Mutating a nanobody against an SRPBCC domain protein

The surface our nanobody covers has two parts: a helix with acidic and greasy side chains and, beside it, a patch rich in aromatic rings. It belongs to an SRPBCC domain-containing protein from Bacteroidota. Every structure and binding effect we discuss is a computer prediction, not a measurement.

The target sequence: MKEQYELEFVLPVSPKLLYQLISTEEGLSKWFADRVNIQKDNLTFVWSKENFEAKILAQKECKFFKYAWLEDIESNNNYFVEFSISSNQNDNSTILKITDFTDPHERNENIMLWNSNIDQLKRAMGING

The starting nanobody: EVQLVESGGGLVQAGGSLRLSCAASGRTDGIYSMGWFRQAPGKERTFVARISLLLDVTYYADSVKGRFTISRDNAKNTVYLQMNSLKPEDTAIYYCAAKVNYGGGKTETYWGQGTQVTVSS

Computed backbone of the complex, before any changes:
């Protein structure tokens, strides 16, 4: 049984740019997957020539993008991935929050995998990862 | 697309030892964790031991600590379970598992077919 966890990253980019990178075919393809196809609420991620299907559960421009793996939906599990965007009121930096689910004994591995993904996101933005 | 083949199971007297092997093939470059689970008759599959390839650490169920050792051979994509001081309670089908990260936080678990370990008193 998986447990929910959250990560936060401070990024020196506008919410609009970040939203484009986390919610579109072109944006996600720059850092998250080898290729992304979006048709209505259907997401297909391609990694290493294999397709992985997901559903968009909800999204709001410059606020969040939330999806679930099709295999979790078909197994009647309520697991999801959510990218949330907020601003730090003190310095107007952009905060990316990631919500995900993991087996408890693999939490540290999954955190390390997300850190690697965020390094790729930083490189796509043209900043050091 | 990862295939796992276990070997080394068998019948052994209590107090004895066995060494299980699990060879991974196919698309192995994303494997970040490999380990062993076991299933006794009429019971659920339970964790035995794993090695994290990302963290380079090992984990053991309390019931096997001090008796079982997991190790790996990176050149062969193979993990081993050395089982010492075996007890009748260790009797089970032992399954190898590998966890693969494809990217973007997507992971999957692949299972072997299992190998029988029977410990007689």
């Amino acid at each position: 049984m998986k447990e929910q966890y959250e990560l936060e990253f401070v990024l020196p980019v506008s919410p609009k740019l970040l939203y484009q990178l986390i919610s579109t075919e072109e944006g996600l393809s720059k850092w998250f997957a080898d290729r992304v196809n979006i048709q209505k609420d259907n997401l297909t991620f391609v990694w290493s020539k294999e397709n992985f299907e997901a559903k968009i559960l909800a999204q709001k421009e410059c606020k969040f993008f939330k999806y679930a793996w099709l295999e979790d939906i078909e197994s009647n599990n309520n697991y999801f991935v959510e990218f949330s965007i907020s601003s730090n009121q003190n310095d107007n930096s952009t905060i990316l929050k990631i919500t995900d689910f993991t087996d408890p004994h693999e939490r540290n591995e999954n955190i390390m995998l997300w850190n690697s993904n965020i390094d790729q996101l930083k490189r796509a933005m043209g900043i050091n990862g | 697309e990862v295939q796992l083949v276990e070997s080394g199971g068998g019948l052994v007297q209590a107090g004895g030892s066995l060494r299980l092997s699990c060879a991974a093939s196919g698309r192995t470059d994303g494997i970040y964790s490999m380990g062993w689970f076991r299933q006794a008759p009429g019971k659920e599959r339970t964790f035995v031991a794993r090695i994290s390839l990302l963290l380079d650490v090992t984990y053991y169920a309390d019931s096997v600590k001090g008796r079982f050792t997991i190790s790996r051979d990176n050149a062969k994509n193979t993990v081993y379970l050395q089982m010492n001081s075996l007890k009748p309670e260790d009797t089970a089908i032992y399954y190898c598992a590998a966890k693969v990260n494809y990217g973007g936080g997507k992971t999957e678990t692949y299972w072997g077919q299992g190998t029988q370990v029977t410990v007689s008193s």

We number each chain sequentially, without an antibody scheme. At the outset, the binder's CDR1 and CDR2 meet the target helix around E106, E109 and L113, while CDR3 reaches across to the target's W47, F52 and W69. Mutations are always in the binder, and each design is built on the best so far, which we call the reference.

1. The predicted effect of K99G+Y102L+G104A on binding is favorable. In CDR3, position 99 gives up salt bridges to the target's D103 and E106, and L102 keeps contact with target F52 but leaves W47. A104 trades a backbone hydrogen bond to target N117 for contact with F45. A methyl group plausibly suits that aromatic patch, though we cannot apportion the credit. All three mutations enter the reference.

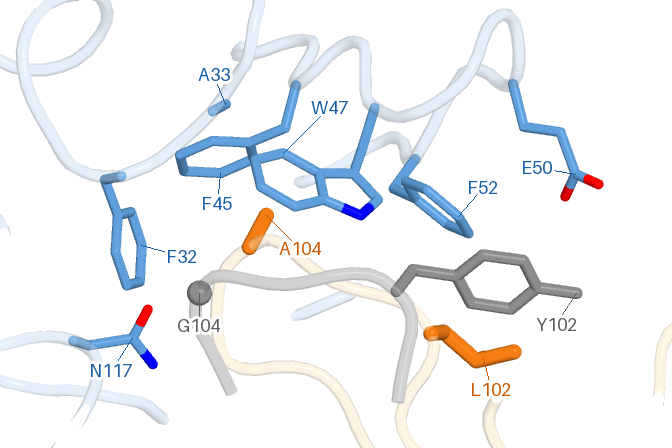
G104A and Y102L near target F45, W47, F52 and N117, with old side chains gray, new ones orange and target residues blue. Throughout, dashed lines are the polar contacts of just the one model drawn; the description keeps to bonds found in a majority of the models.

2. S52A+G103L may render the binder far less potent than the reference, by our predictions. The model cannot place it reliably. Alanine lacks the hydroxyl that CDR2's S52 offers target E109, and leucine adds bulk where a CDR3 glycine skims target W47. Either could be responsible.

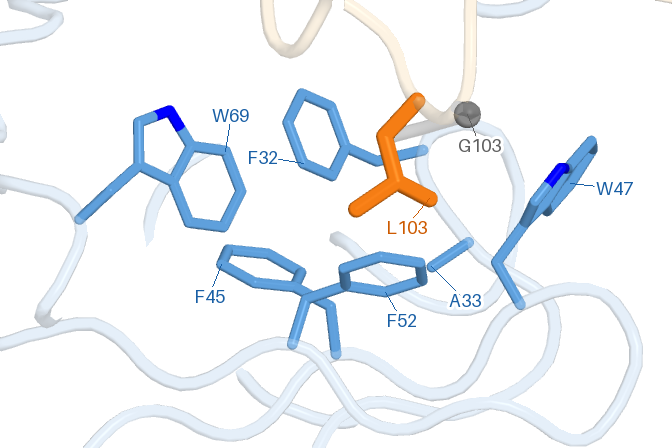
G103L beside target F32, W47 and F52.

3. In the model, R27N+A104F makes the binder much less sticky toward the target. CDR1 loses its salt bridge to target E50, while F104 spreads over the target's F32, A33, F45, W47, F52 and W69. That extra contact does not rescue the design, so we keep the reference.

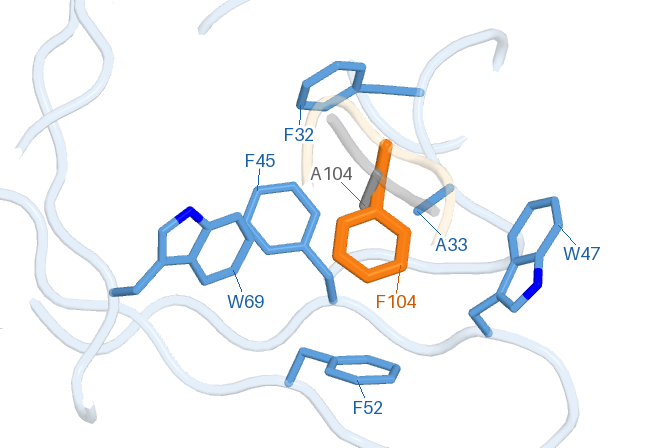
A104F among target F32, F45, W47, F52 and W69.

4. For R27P+L55F+G99L, the computed effect on binding is unfavorable. The bridge to target E50 goes again, and F55 in CDR2 reaches only what leucine already did, the target's N108, E109 and M112. L99 now rests against target E106, while binder Y32 loses its hydrogen bond there, perhaps through crowding.

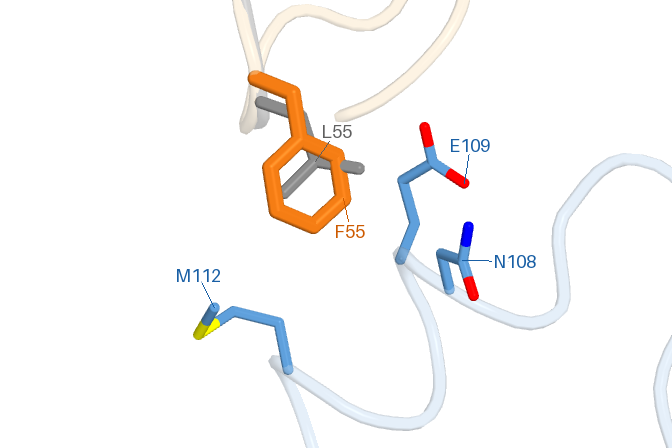
L55F beside target N108, E109 and M112.

5. R27L+Y59G+G99S is predicted to leave the binder about as potent as the reference. Small S99 hydrogen-bonds to target E106, and glycine removes a CDR2 tyrosine that only brushed the helix. The bridge to target E50 disappears here too, so it seems dispensable, unless the serine compensates. The reference stays.

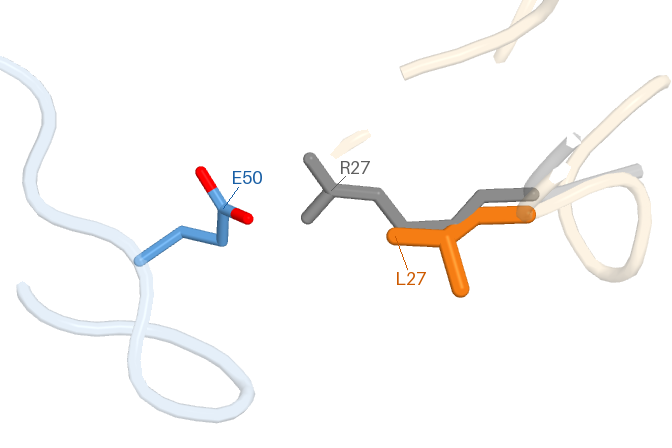
R27L near target E50.

6. With L102A+A104S, the modelled binder becomes far less sticky. A102 still meets target F52, but S104 shifts from target F45 to F32, and binder Y32 loses its hydrogen bond to target E106. Making this CDR3 tip less greasy probably suits the aromatic patch poorly.

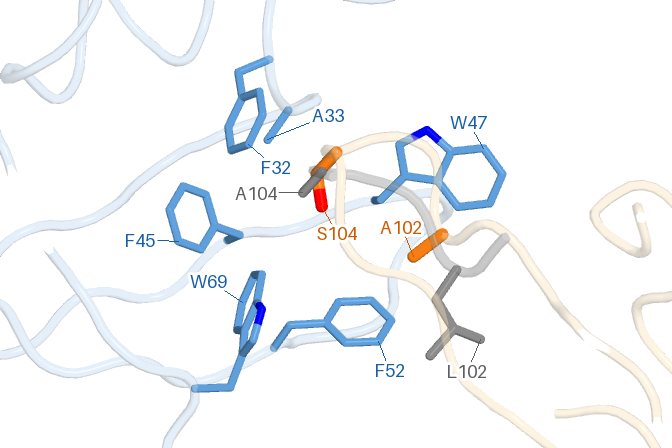
A104S and L102A near target F32, F45 and F52.

7. The expected effect of S52G+N101T+L102V on binding is strongly unfavorable. No dependable complex emerges, so we reason from the reference. Glycine removes the hydrogen bond to target E109, and two beta-branched residues replace the CDR3 side chains lying against target L113 and F52. This is our second collapse involving binder S52.

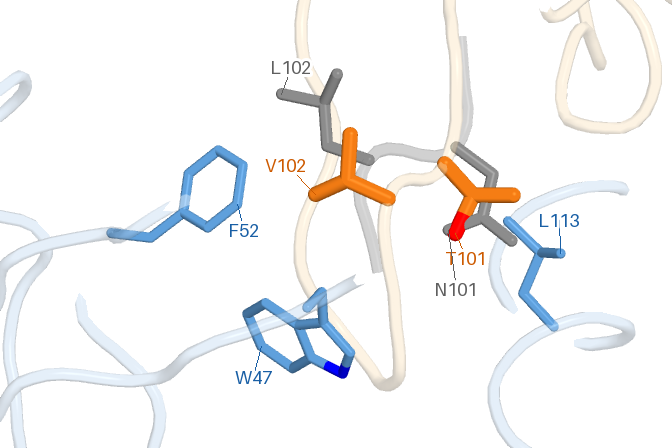
L102V and N101T near target W47, F52 and L113.

8. G99K+A104G, which restores two starting residues, is predicted to make the binder much less potent. K99 recovers its salt bridges to target D103 and E106, and G104 makes backbone hydrogen bonds to target F32 and N117. Yet the contact with target F45 goes, and binder Y32 loses its hydrogen bond to target N110. Since L102 remains, our first gain apparently needs G99, A104 or both.

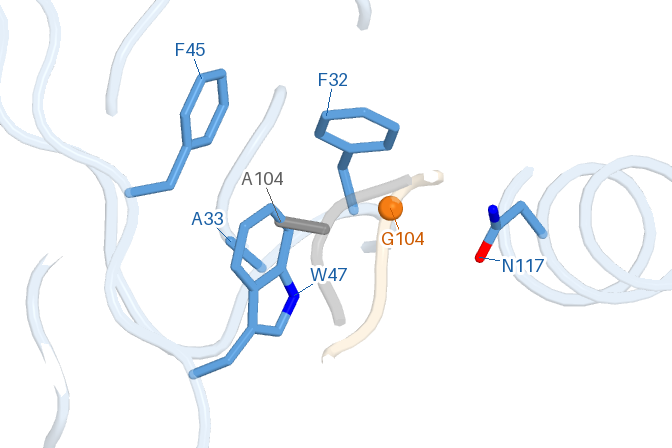
A104G near target F32, F45 and N117.

9. In the prediction, Y32I+S33N+T109V leaves the binder far less sticky. In CDR1, tyrosine hydrogen-bonds to target E106 and N110 and lies against E109 and L113; isoleucine only grazes those last two. N33 adds a hydrogen bond to target E106, and CDR3 position 109 stays marginal. Losing the tyrosine's ring and hydroxyl is the likeliest cost.

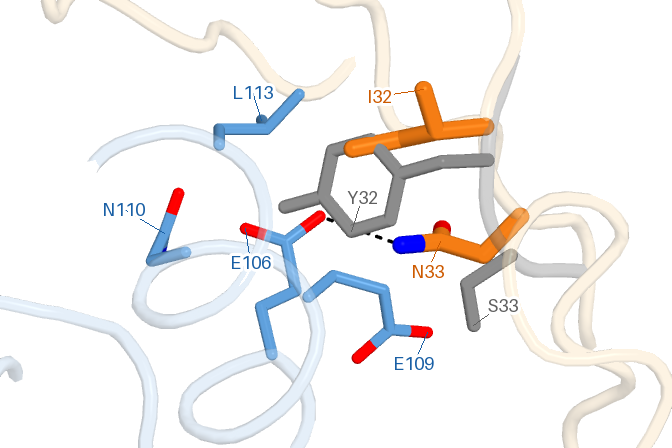
Y32I and S33N beside target E106, E109, N110 and L113.

10. S52R+A104R has a strongly unfavorable computed effect on binding. The model finds no arrangement it can trust. Arginine might seem a natural partner for target E109, but it could be too long for the serine's place, and the second arginine brings charge to the aromatic patch.

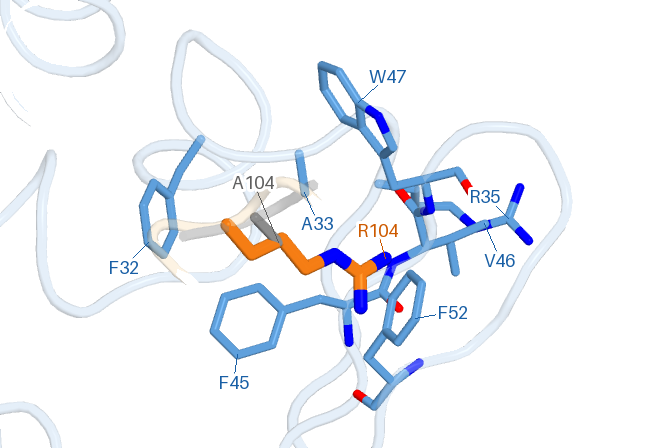
A104R, overlaid on the earlier design's pose, near target F32, F45, W47 and F52.

11. Relative to the reference, R50S+G99R may leave the binder far less potent, the calculation suggests. CDR2's R50 bridges to target E109 and hydrogen-bonds to the backbone of H105, whereas serine makes no lasting contact. R99 bridges to target D103 and E106, but binder Y32 loses its bond to target N110, just as with lysine at 99. Where a positive charge sits seems to matter.

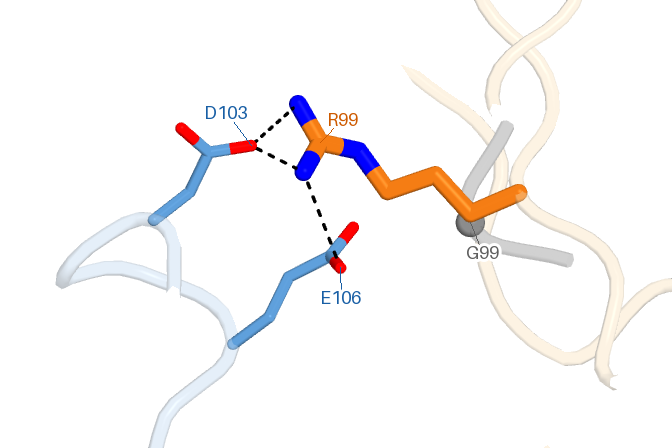
G99R beside target D103 and E106.

12. As modelled, L54Q+G99Y+T107Y renders the binder much less sticky. Its position on the target becomes uncertain. Glutamine puts a polar group where CDR2's L54 covers target M112 and L113. The tyrosines add bulk near the helix, one replacing the CDR3 threonine that hydrogen-bonds to target N110. We cannot separate these costs.

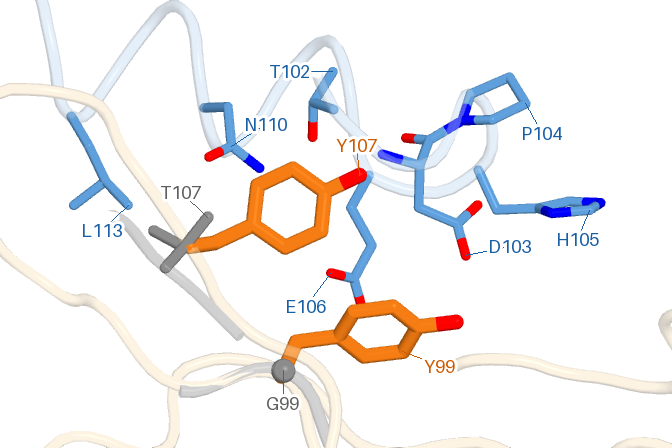
T107Y and G99Y, overlaid on the earlier design's pose, near target D103, E106 and N110.

13. The predicted effect of Y59F+G103S is a large loss of binding. F59 stays at the fringe of the helix, S103 gains a hydrogen bond to target W47, and binder L55 slips off target N108. These contacts hardly explain so large a drop. Perhaps CDR3 needs a backbone shape at 103 that glycine adopts most easily.

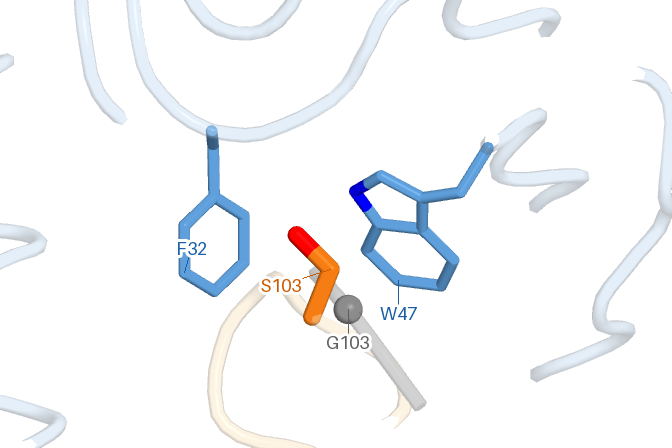
G103S beside target F32 and W47.

14. L55A+A104P is predicted to render the binder more potent than the reference. A55 largely withdraws from the helix, while P104 extends from target F45 to F32, A33, W47 and F52 as well. Binder L102 leaves target F52, and new salt bridges join binder R50 to target E106 and binder E108 to target K2. Proline's compact ring may both fill the patch and steady the loop, though neither mutation is tested alone. Both enter the reference.

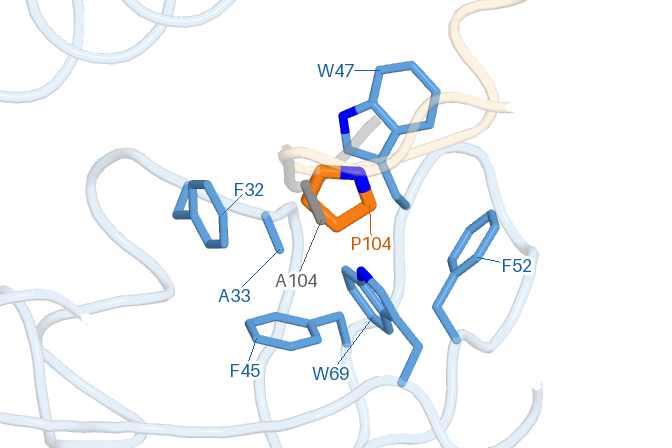
A104P among target F32, A33, F45, W47 and F52.

15. In the model, G103F+G105Y makes the binder far less sticky than this new reference. F103 gains contact with target F32, A33 and W47, while Y105 only brushes target F32 and N117. The contacts give no clear cause, but the glycines flanking binder P104 may be what lets the loop turn.

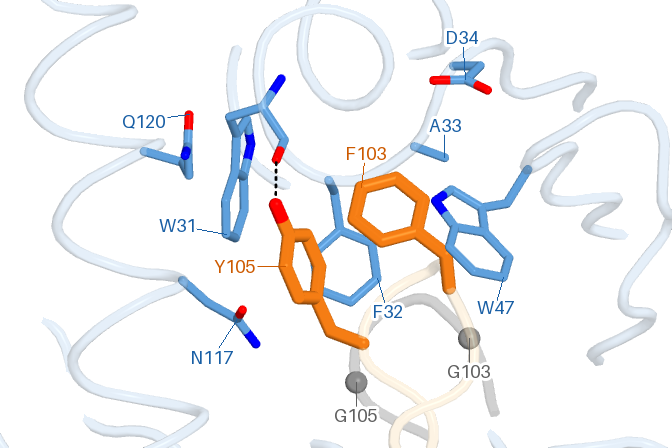
G105Y and G103F near target F32, A33, W47 and N117.

16. For S33R+G103L+G105D, the expected effect on binding is strongly unfavorable. We get no credible docking. A long arginine replaces the CDR1 serine that now hydrogen-bonds to target E106, and both flanking glycines are lost again, which fits our suspicion about the turn without proving it.

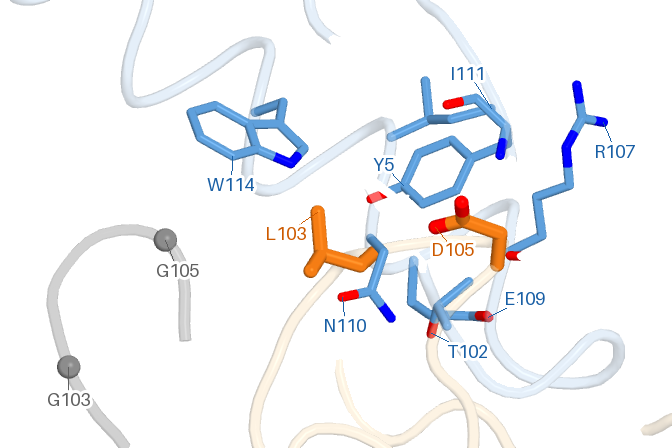
G105D and G103L, overlaid on the earlier design's pose, with target E109, N110 and W114.

17. A55S+P104F is predicted to leave the binder much less potent. S55 scarcely reaches the helix. F104 keeps all of proline's partners and adds target W69 and a backbone hydrogen bond to target F32. Elsewhere, however, binder Y32 loses its bond to target N110, and framework F37 leaves target H105. The larger ring may pull the binder out of register with the helix.

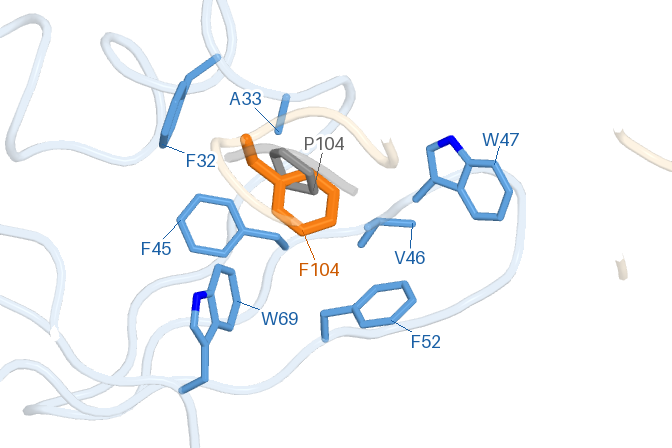
P104F among target F32, F45, W47, F52 and W69.

Our best is therefore design 14, which carries L55A+K99G+Y102L+G104P. It has a confidently modelled interface and is predicted to bind far better than the starting nanobody.

Its sequence: EVQLVESGGGLVQAGGSLRLSCAASGRTDGIYSMGWFRQAPGKERTFVARISLLADVTYYADSVKGRFTISRDNAKNTVYLQMNSLKPEDTAIYYCAAGVNLGPGKTETYWGQGTQVTVSS

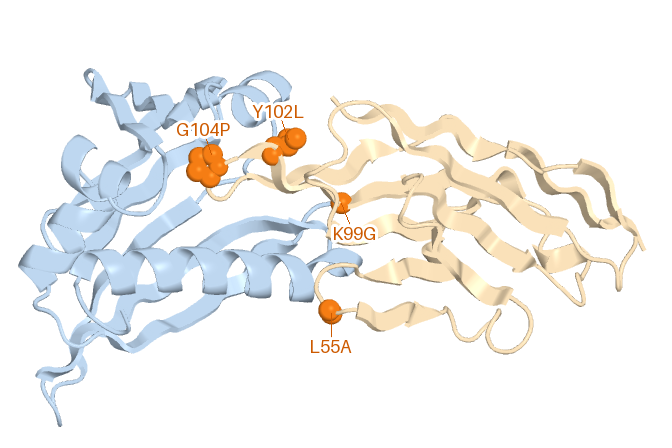
The final complex, with the target pale blue, the binder pale orange and side chains that differ from the start as orange spheres.

So what does this target want? Along its helix, the predictions favor keeping the binder's tyrosine at 32 for target E106, E109, N110 and L113, arginine at 50 for the two glutamates, serine at 52 for E109, and leucine at 54 for M112 and L113. Binder T107 adds a hydrogen bond to target N110, and framework F37 and F47 cover target H105. Position 99 does best with glycine or serine, and alanine suffices at 55.

At the target's aromatic patch, the predictions favor a compact, nonpolar residue at binder position 104, with proline in the best design, and glycines at 103 and 105. They argue against replacing S52, putting long side chains at 99, or putting polar, charged or large aromatic ones at 104. Because the mutations always come in groups, each of these preferences is an inference. Across the series, extra contacts alone are a poor guide to predicted binding; the better designs seem to fill the aromatic patch while keeping their hold on the helix.